The target is the head-tail adaptor protein, possibly a single domain of it.

Target sequence: MARKSGAGGLRQRMLFQAKGMGPDEYGNPIPSDVFATVFEDYAELVPRLGGESVMASRLQGIQPYTARVRSSPNTRQVTTAWRLVDARNDKRVFNIKAISDPDQKNQYLEMLIVDGEPS

Starting minibinder sequence: SAELQRKIERYERRLLKEHQALFRLYAELDAAEEEAAAGPEGEPTPEEKAEEARLKEKIARAIERLERLFREMGEEVRRHQ

Predicted structure:
Amino acid sequence: MARKSGAGGLRQRMLFQAKGMGPDEYGNPIPSDVFATVFEDYAELVPRLGGESVMASRLQGIQPYTARVRSSPNTRQVTTAWRLVDARNDKRVFNIKAISDPDQKNQYLEMLIVDGEPS
Amino acid sequence: SAELQRKIERYERRLLKEHQALFRLYAELDAAEEEAAAGPEGEPTPEEKAEEARLKEKIARAIERLERLFREMGEEVRRHQ
């Protein structure tokens, strides 16, 4: 049976995670060390190739990606303090370095993310 | 240097091919899980569990190849510094 094959771009289910709040030694709320999943959504990942900044990342064994996601109330709350995790492999953790809105109509957000960076 | 650029370009082509392969495996696993969830109890049969395990193993090996490519490209760049 000829179902779809060679599906389109590099889409992955991703967990969008943020740190909660916890008390410091004085009882004041501060971000906790524990990330929790806020929502799950698809992201189209495109490896970034070429350029001087990509070469610097390669010296450290880090692979940068552009993650393209649909703009939504969920994704619009994401900041660079959040992280993305591969829903299929919780060891694949991506740190978020930048977020941009390439479309004035808020249809998509682009996130610069890196795989292989500690923490 | 021109020789570094050619080596990096070869690595980048391999990286793109590996990502495409990984994406196909994710799509296969998504489809397999959708089929299992459509069953009467939403649980995979033993046969479906075996297929899902096989796909997960292939995914793990593909991720290992990607991580190796990341490291090899970094080593190549460092050798030209």

All structures here are computer models, and the effects on binding are predicted from their interfaces rather than measured.

The first trial makes the replacement p.Asp30Glu in the starting binder, which serves as the template. Asp30, in the binder's first helix, forms salt bridges with target Arg13 and Arg88 and a hydrogen bond with target Tyr42. The resulting binder is predicted to be much looser than the template and is set aside. No reliable binding pose emerges. Glutamate keeps the negative charge, so its extra length may put the carboxylate out of register with these partners.

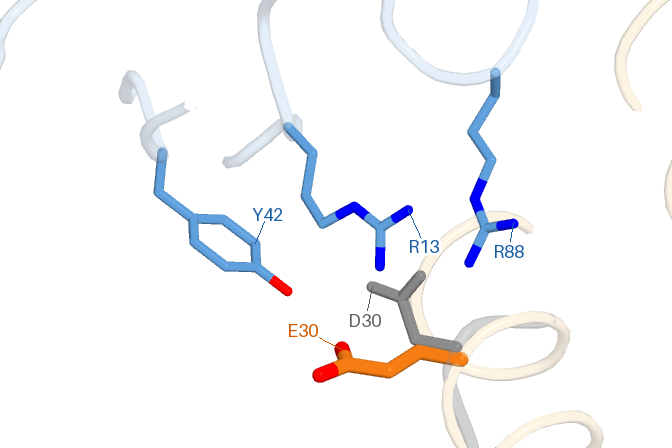
p.Asp30Glu laid onto the template's pose near target Arg13, Tyr42 and Arg88, with the old side chain gray, the new one orange and target residues blue. Dashes in these pictures mark polar contacts in a single prediction; the text counts only contacts that most of the models share.

Trial 2 introduces p.Phe70Leu in the second helix, where Phe70 rests against target Gln63. Set against the template, the variant's predicted affinity comes out far behind, and it is dropped. The model cannot place it with confidence. Leucine is also hydrophobic, so shape may matter more here than nonpolar character alone.

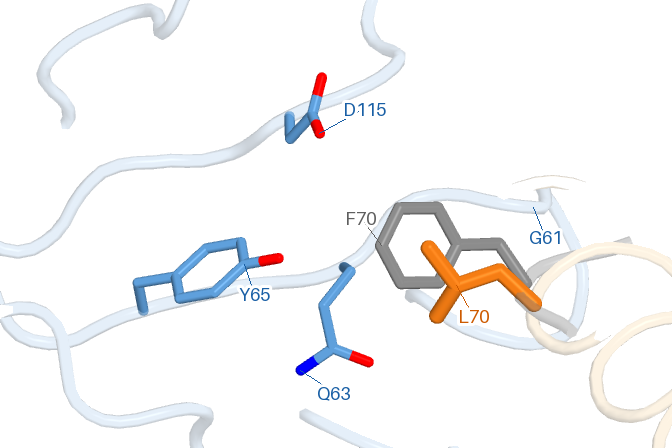
p.Phe70Leu laid onto the template's pose near target Gly61, Gln63, Tyr65 and Asp115.

Trial 3 combines p.Glu12Ser and p.Leu29His in the first helix. Glu12 lies against target Leu49 and Arg58, forms a salt bridge with the latter and hydrogen-bonds to the backbone of target Gly50; Leu29 leans on target Arg88. What the pair does, in essence, is sharply reduce predicted binding, and neither is kept. The pose is uncertain. Serine is too short and lacks the charge to reproduce the salt bridge, but the histidine could also be responsible.

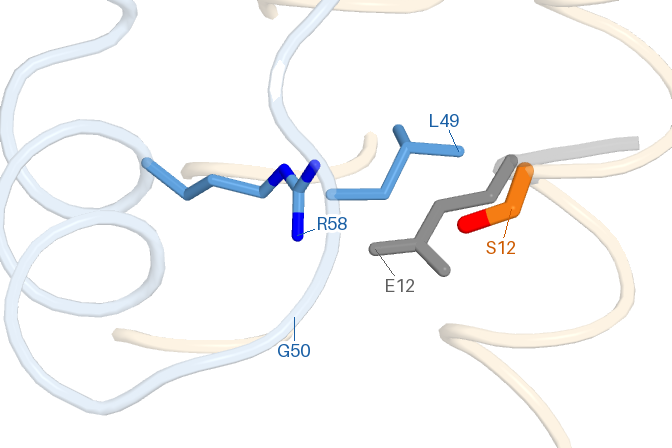
p.Glu12Ser laid onto the template's pose near target Leu49, Gly50 and Arg58.

Trial 4 pairs p.Gln20Asp with p.Phe70Pro. Gln20, in the first helix, only grazes target Leu10, while Phe70 contacts target Gln63. Should the binder carry both, its affinity is expected to rise, so this variant becomes the template. Asp20 remains marginal, Pro70 meets target Ile62 as well as Gln63, and binder Tyr11 gains a hydrogen bond to that glutamine. Proline usually strains a helix, but its compact ring may let this one settle closer to the target. Neither replacement is isolated.

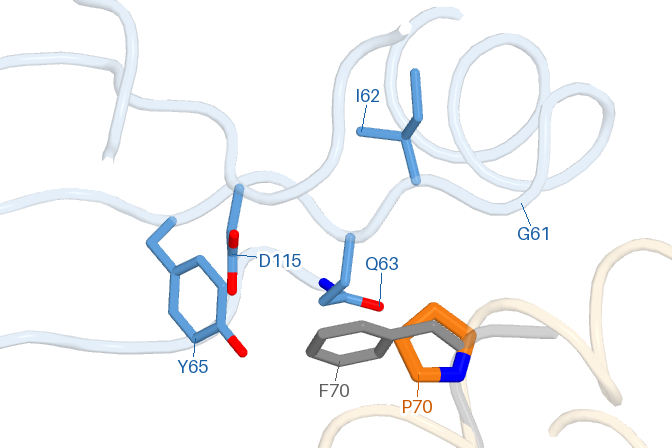
p.Phe70Pro with target Gly61, Ile62, Gln63, Tyr65 and Asp115.

Trial 5 makes p.His19Asp, midway along the first helix. His19 sits against target Leu10, Pro47 and Tyr65 and hydrogen-bonds to the tyrosine. The reading here is a probable large loss in predicted affinity, and the template stays. No dependable pose is found. A short, charged side chain is likely a poor substitute for a ring on this largely nonpolar patch.

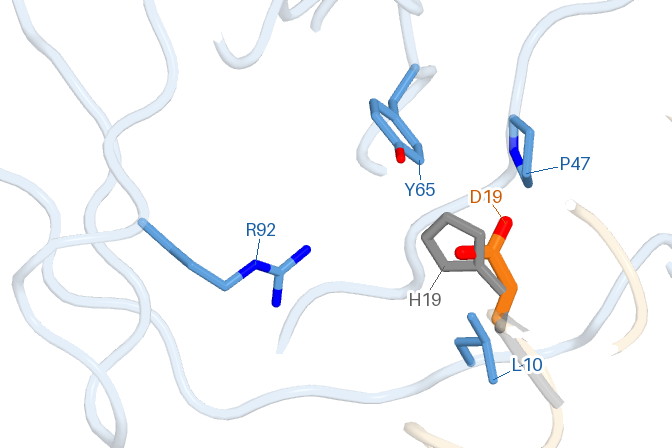
p.His19Asp laid onto the template's pose near target Leu10, Pro47, Tyr65 and Arg92.

Trial 6 brings together p.Glu9Asp and p.Phe23Asn, both in the first helix. Glu9 has no consistent target contact, and Phe23 lies on target Leu10 and Arg11. This pair gives a binder predicted to be tighter than the template, which it replaces. Asp9 is likewise unengaged. Asn23 still touches target Leu10 and adds a hydrogen bond to target Gln12, while binder His19 gains one to the backbone of target Leu45. The small amide plausibly suits this polar edge, although its effect cannot be separated from that of Asp9.

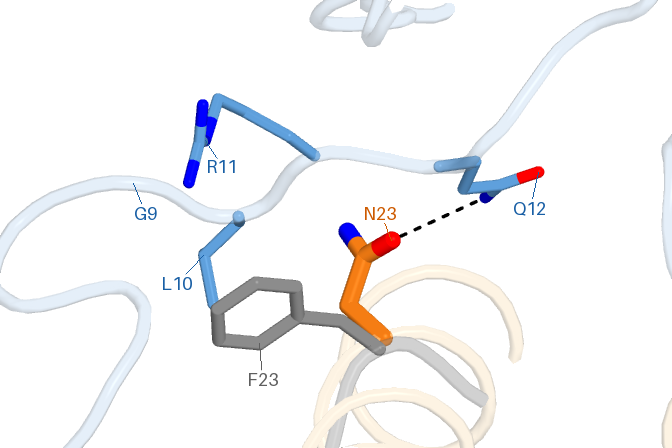
p.Phe23Asn with target Gly9, Leu10, Arg11 and Gln12.

Trial 7 tests p.Leu15Phe with p.His19Val. Leu15, in the first helix, contacts target Pro47 and Gln63; His19 now lies against target Leu45 and Pro47, with its hydrogen bond to the Leu45 backbone. The variant's modelled affinity falls far short of the template's, and it is discarded. Phe15 additionally reaches target Tyr65, but Val19 moves to target Gly9 and Leu10. Binder Glu12 gains a hydrogen bond to the target Gly50 backbone, and binder Leu22 meets target Leu10. Meanwhile, binder Ile8 loses target Met55, binder Leu16 loses target Pro47, and binder Asn23 loses its bond to target Gln12. Such widespread change suggests that the helix shifts, through either replacement or both.

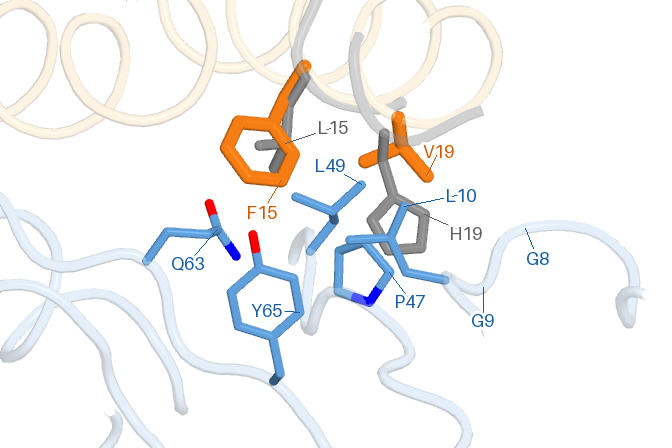
p.His19Val and p.Leu15Phe with target Gly8, Gly9, Leu10, Pro47, Leu49, Gln63 and Tyr65.

Trial 8 combines p.Asn23Tyr and p.Arg78Val. Asn23 touches target Leu10 and hydrogen-bonds to target Gln12, while Arg78, late in the second helix, bonds to the backbone of target Leu59. Their net effect is to cut predicted binding steeply, so neither is retained. Tyr23 contacts target Leu10 and Gln12 and bonds to the target Leu45 backbone, and binder Glu12 picks up a bond to the target Gly50 backbone. Val78 makes no lasting contact. The new bonds may not compensate for those lost at positions 23 and 78.

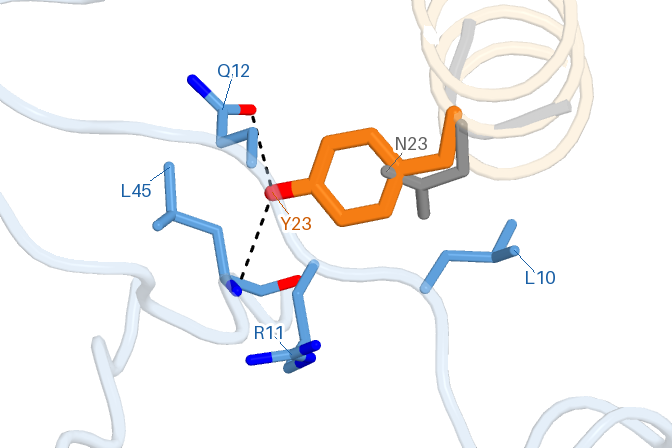
p.Asn23Tyr with target Leu10, Arg11, Gln12 and Leu45.

Trial 9 introduces p.Glu12Ala and p.His19Glu. Glu12 contacts target Leu49 and forms its salt bridge with target Arg58, and His19 engages target Leu45 and Pro47. If the binder carries both, its affinity is expected to fall greatly, and the template is unchanged. The model finds no convincing pose. Losing the salt bridge and putting an acid on the nonpolar patch could each be enough.

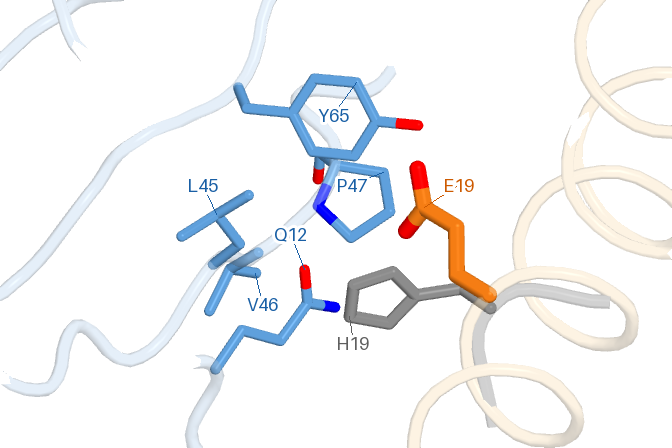
p.His19Glu laid onto the template's pose near target Gln12, Leu45, Val46, Pro47 and Tyr65.

Trial 10 pairs p.Glu12Arg with p.Tyr26Gln. Glu12 is paired with target Arg58 beside Leu49. Tyr26, in the first helix, lies against target Gln12, Asp86 and Arg88 and hydrogen-bonds to the aspartate. The likely result is a large loss of predicted affinity, and the pair is rejected. Its placement on the target is unresolved. Arg12 would face a like charge, and glutamine lacks tyrosine's broad ring, so either may contribute.

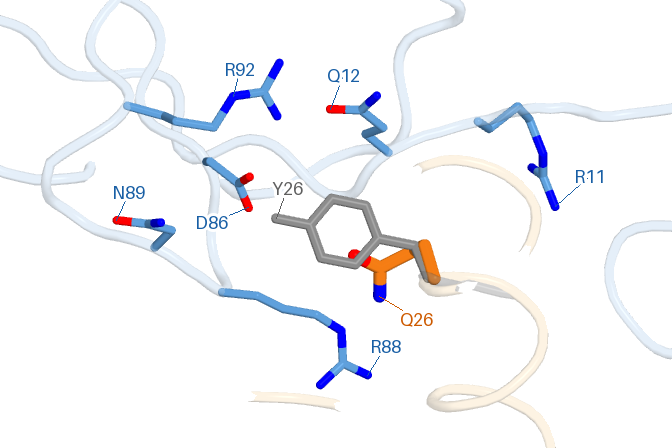
p.Tyr26Gln laid onto the template's pose near target Arg11, Gln12, Asp86, Arg88, Asn89 and Arg92.

Trial 11 returns to p.His19Asp, now in the template containing Asp9 and Asn23, where His19 contacts target Leu45 and Pro47 and bonds to the Leu45 backbone. This binder is predicted to be much looser than the template and is not kept. Again the pose is unreliable. The same result in two backgrounds strengthens the inference that this site disfavors a small, charged side chain.

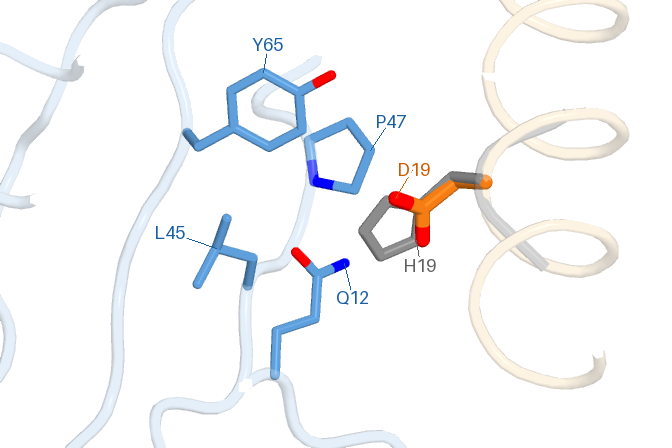
p.His19Asp laid onto the template's pose near target Gln12, Leu45, Pro47 and Tyr65.

Trial 12 makes p.Tyr26Ile and p.Pro70Asn. Tyr26 engages target Gln12, Asp86 and Arg88, and Pro70 rests on target Ile62 and Gln63. In predicted affinity the variant trails the template by a wide margin, and it is abandoned. No trustworthy pose results. Isoleucine cannot hydrogen-bond to target Asp86, and asparagine offers less nonpolar surface than proline, but their effects are confounded.

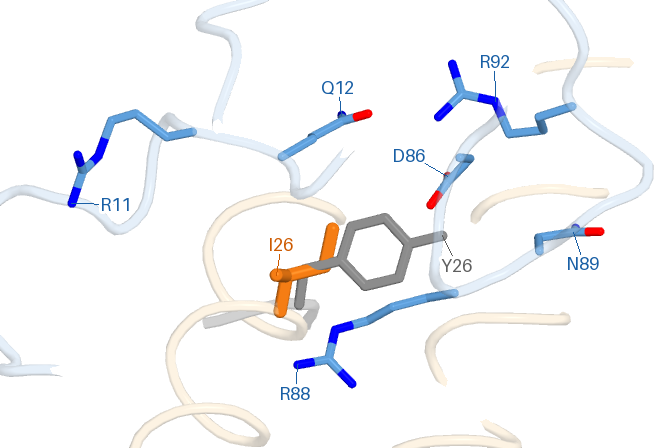
p.Tyr26Ile with target Arg11, Gln12, Asp86, Arg88, Asn89 and Arg92.

Trial 13 introduces p.Val77Ile near the end of the second helix, where Val77 contacts target Met55 and Leu59. What this replacement does is boost predicted binding, and it enters the template. Ile77 touches the same residues. Its extra carbon probably fills the space against these hydrophobic side chains on the target's helix more completely.

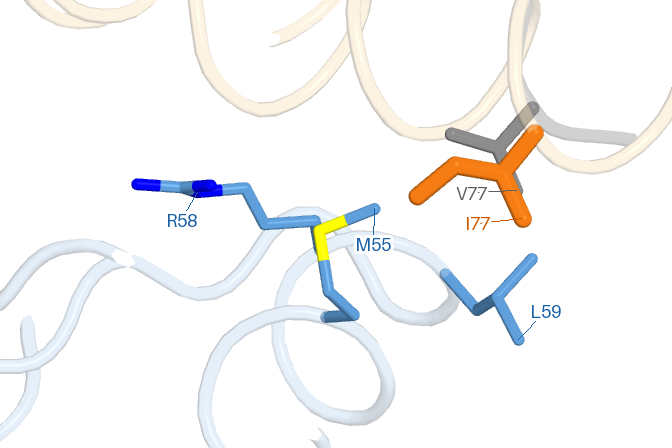
p.Val77Ile with target Met55, Arg58 and Leu59.

Trial 14 tests p.Gly74Ala, about one turn earlier in the same helix. Gly74 only brushes target Arg58 and Leu59. Should the binder carry this replacement, its affinity is expected to hold about steady, so the template keeps glycine. Ala74 also skims target Gly61, and a like-charge approach between binder Glu67 and target Asp115 disappears. The methyl group seems to fit without adding useful contact.

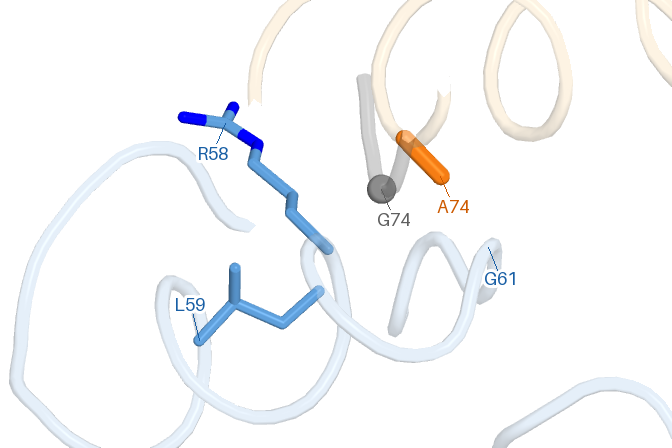
p.Gly74Ala with target Arg58, Leu59 and Gly61.

Trial 15 makes p.Arg71Ile in the second helix, where Arg71 has slight contact with target Gly61. There is probably no real difference in predicted affinity, and the replacement is not carried forward. Ile71 is equally peripheral, which may explain why such different side chains serve alike. Binder Glu67 again ceases to lie near target Asp115, without evident benefit.

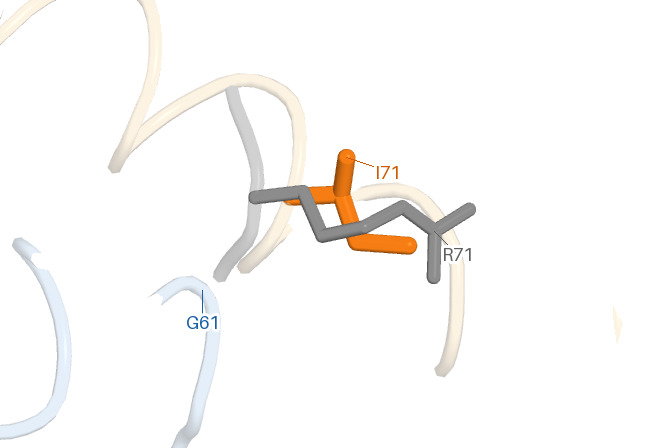
p.Arg71Ile with target Gly61.

Trial 16 combines p.His19Phe and p.Glu33Asp. His19 contacts target Leu45 and Pro47 and bonds to the Leu45 backbone; Glu33, late in the first helix, forms a salt bridge with target Arg88. The resulting binder is predicted to be about as tight as the template, which remains in place. Phe19 gives up the hydrogen bond but covers target Leu45, Pro47 and Tyr65. Asp33 preserves the salt bridge, and binder Asp30 gains a hydrogen bond to target Tyr42. Beside the aspartate, glutamate and valine variants, this suggests that a ring matters more at position 19 than the hydrogen bond, although the accompanying replacement could mask a cost.

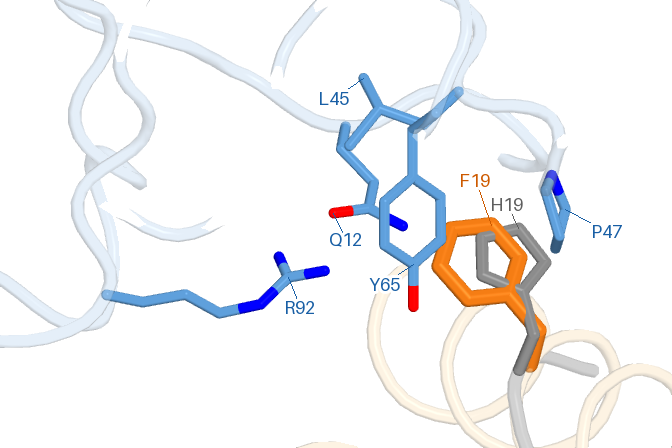
p.His19Phe with target Gln12, Leu45, Pro47, Tyr65 and Arg92.

Trial 17 introduces p.Leu22Trp in the first helix, where Leu22 scarcely reaches target Gln12 and Arg92. Against the template, the variant's predicted affinity comes out ahead, and it becomes the new template. Trp22 lies against target Gln12 and hydrogen-bonds to target Asp86, while binder Leu66 gains contact with target Arg92. The indole appears to span a gap that leucine leaves open, bringing a hydrogen-bond donor to the carboxylate.

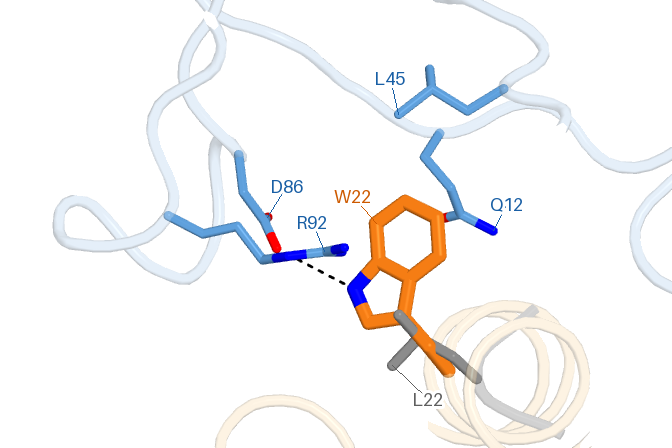
p.Leu22Trp with target Gln12, Leu45, Asp86 and Arg92.

Trial 18 makes p.Arg24Glu in the first helix, where Arg24 lightly touches target Leu10. Its effect is to reduce predicted binding, and arginine is retained. Glu24 has no persistent target contact, and binder Asn23 loses its contact with target Leu10. The charge reversal may disturb the neighboring packing, though the contacts do not show how.

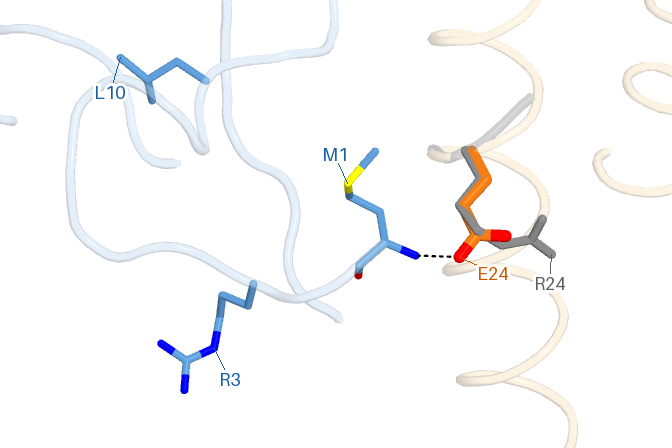
p.Arg24Glu with target Met1, Arg3 and Leu10.

The best design overall is the template from trial 17, carrying p.Glu9Asp, p.Gln20Asp, p.Leu22Trp, p.Phe23Asn, p.Phe70Pro and p.Val77Ile. It is predicted to bind far better than the starting binder, and its interface is modelled with confidence.

Final sequence: SAELQRKIDRYERRLLKEHDAWNRLYAELDAAEEEAAAGPEGEPTPEEKAEEARLKEKIARAIERLERLPREMGEEIRRHQ

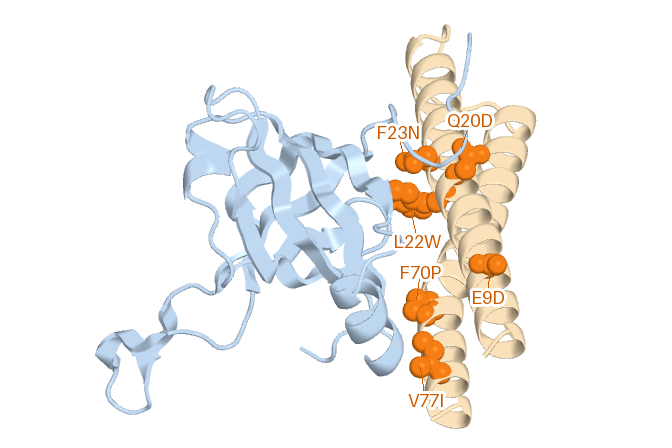
The whole final complex, with the target pale blue, the binder pale orange and side chains that differ from the start as orange spheres.

The predictions favor a binder whose first helix carries most of the interface. They favor a ring at position 19, histidine or possibly phenylalanine, over target Leu45, Pro47 and Tyr65, with leucines at 15 and 16 alongside. Target Gln12 and Asp86 suit aromatic hydrogen-bond donors, namely binder Trp22 and Tyr26, with the small amide of Asn23 nearby. The target's arginines suit acids: binder Glu12 for Arg58, and binder Asp30 and an acid at 33 for Arg88. On the second helix, the favored arrangement has isoleucine at 77 against target Leu59, proline at 70 against target Ile62 and Gln63, and Arg78 reaching the target Leu59 backbone. Binder positions 71 and 74 tolerate the replacements tried.

The predictions argue against aspartate at binder position 19, lengthening Asp30, leucine at 70 and glutamate at 24. They also caution against replacing Glu12, Tyr26 or Arg78, placing valine or glutamate at 19, or enlarging Asn23 to tyrosine, although that evidence comes only from paired replacements.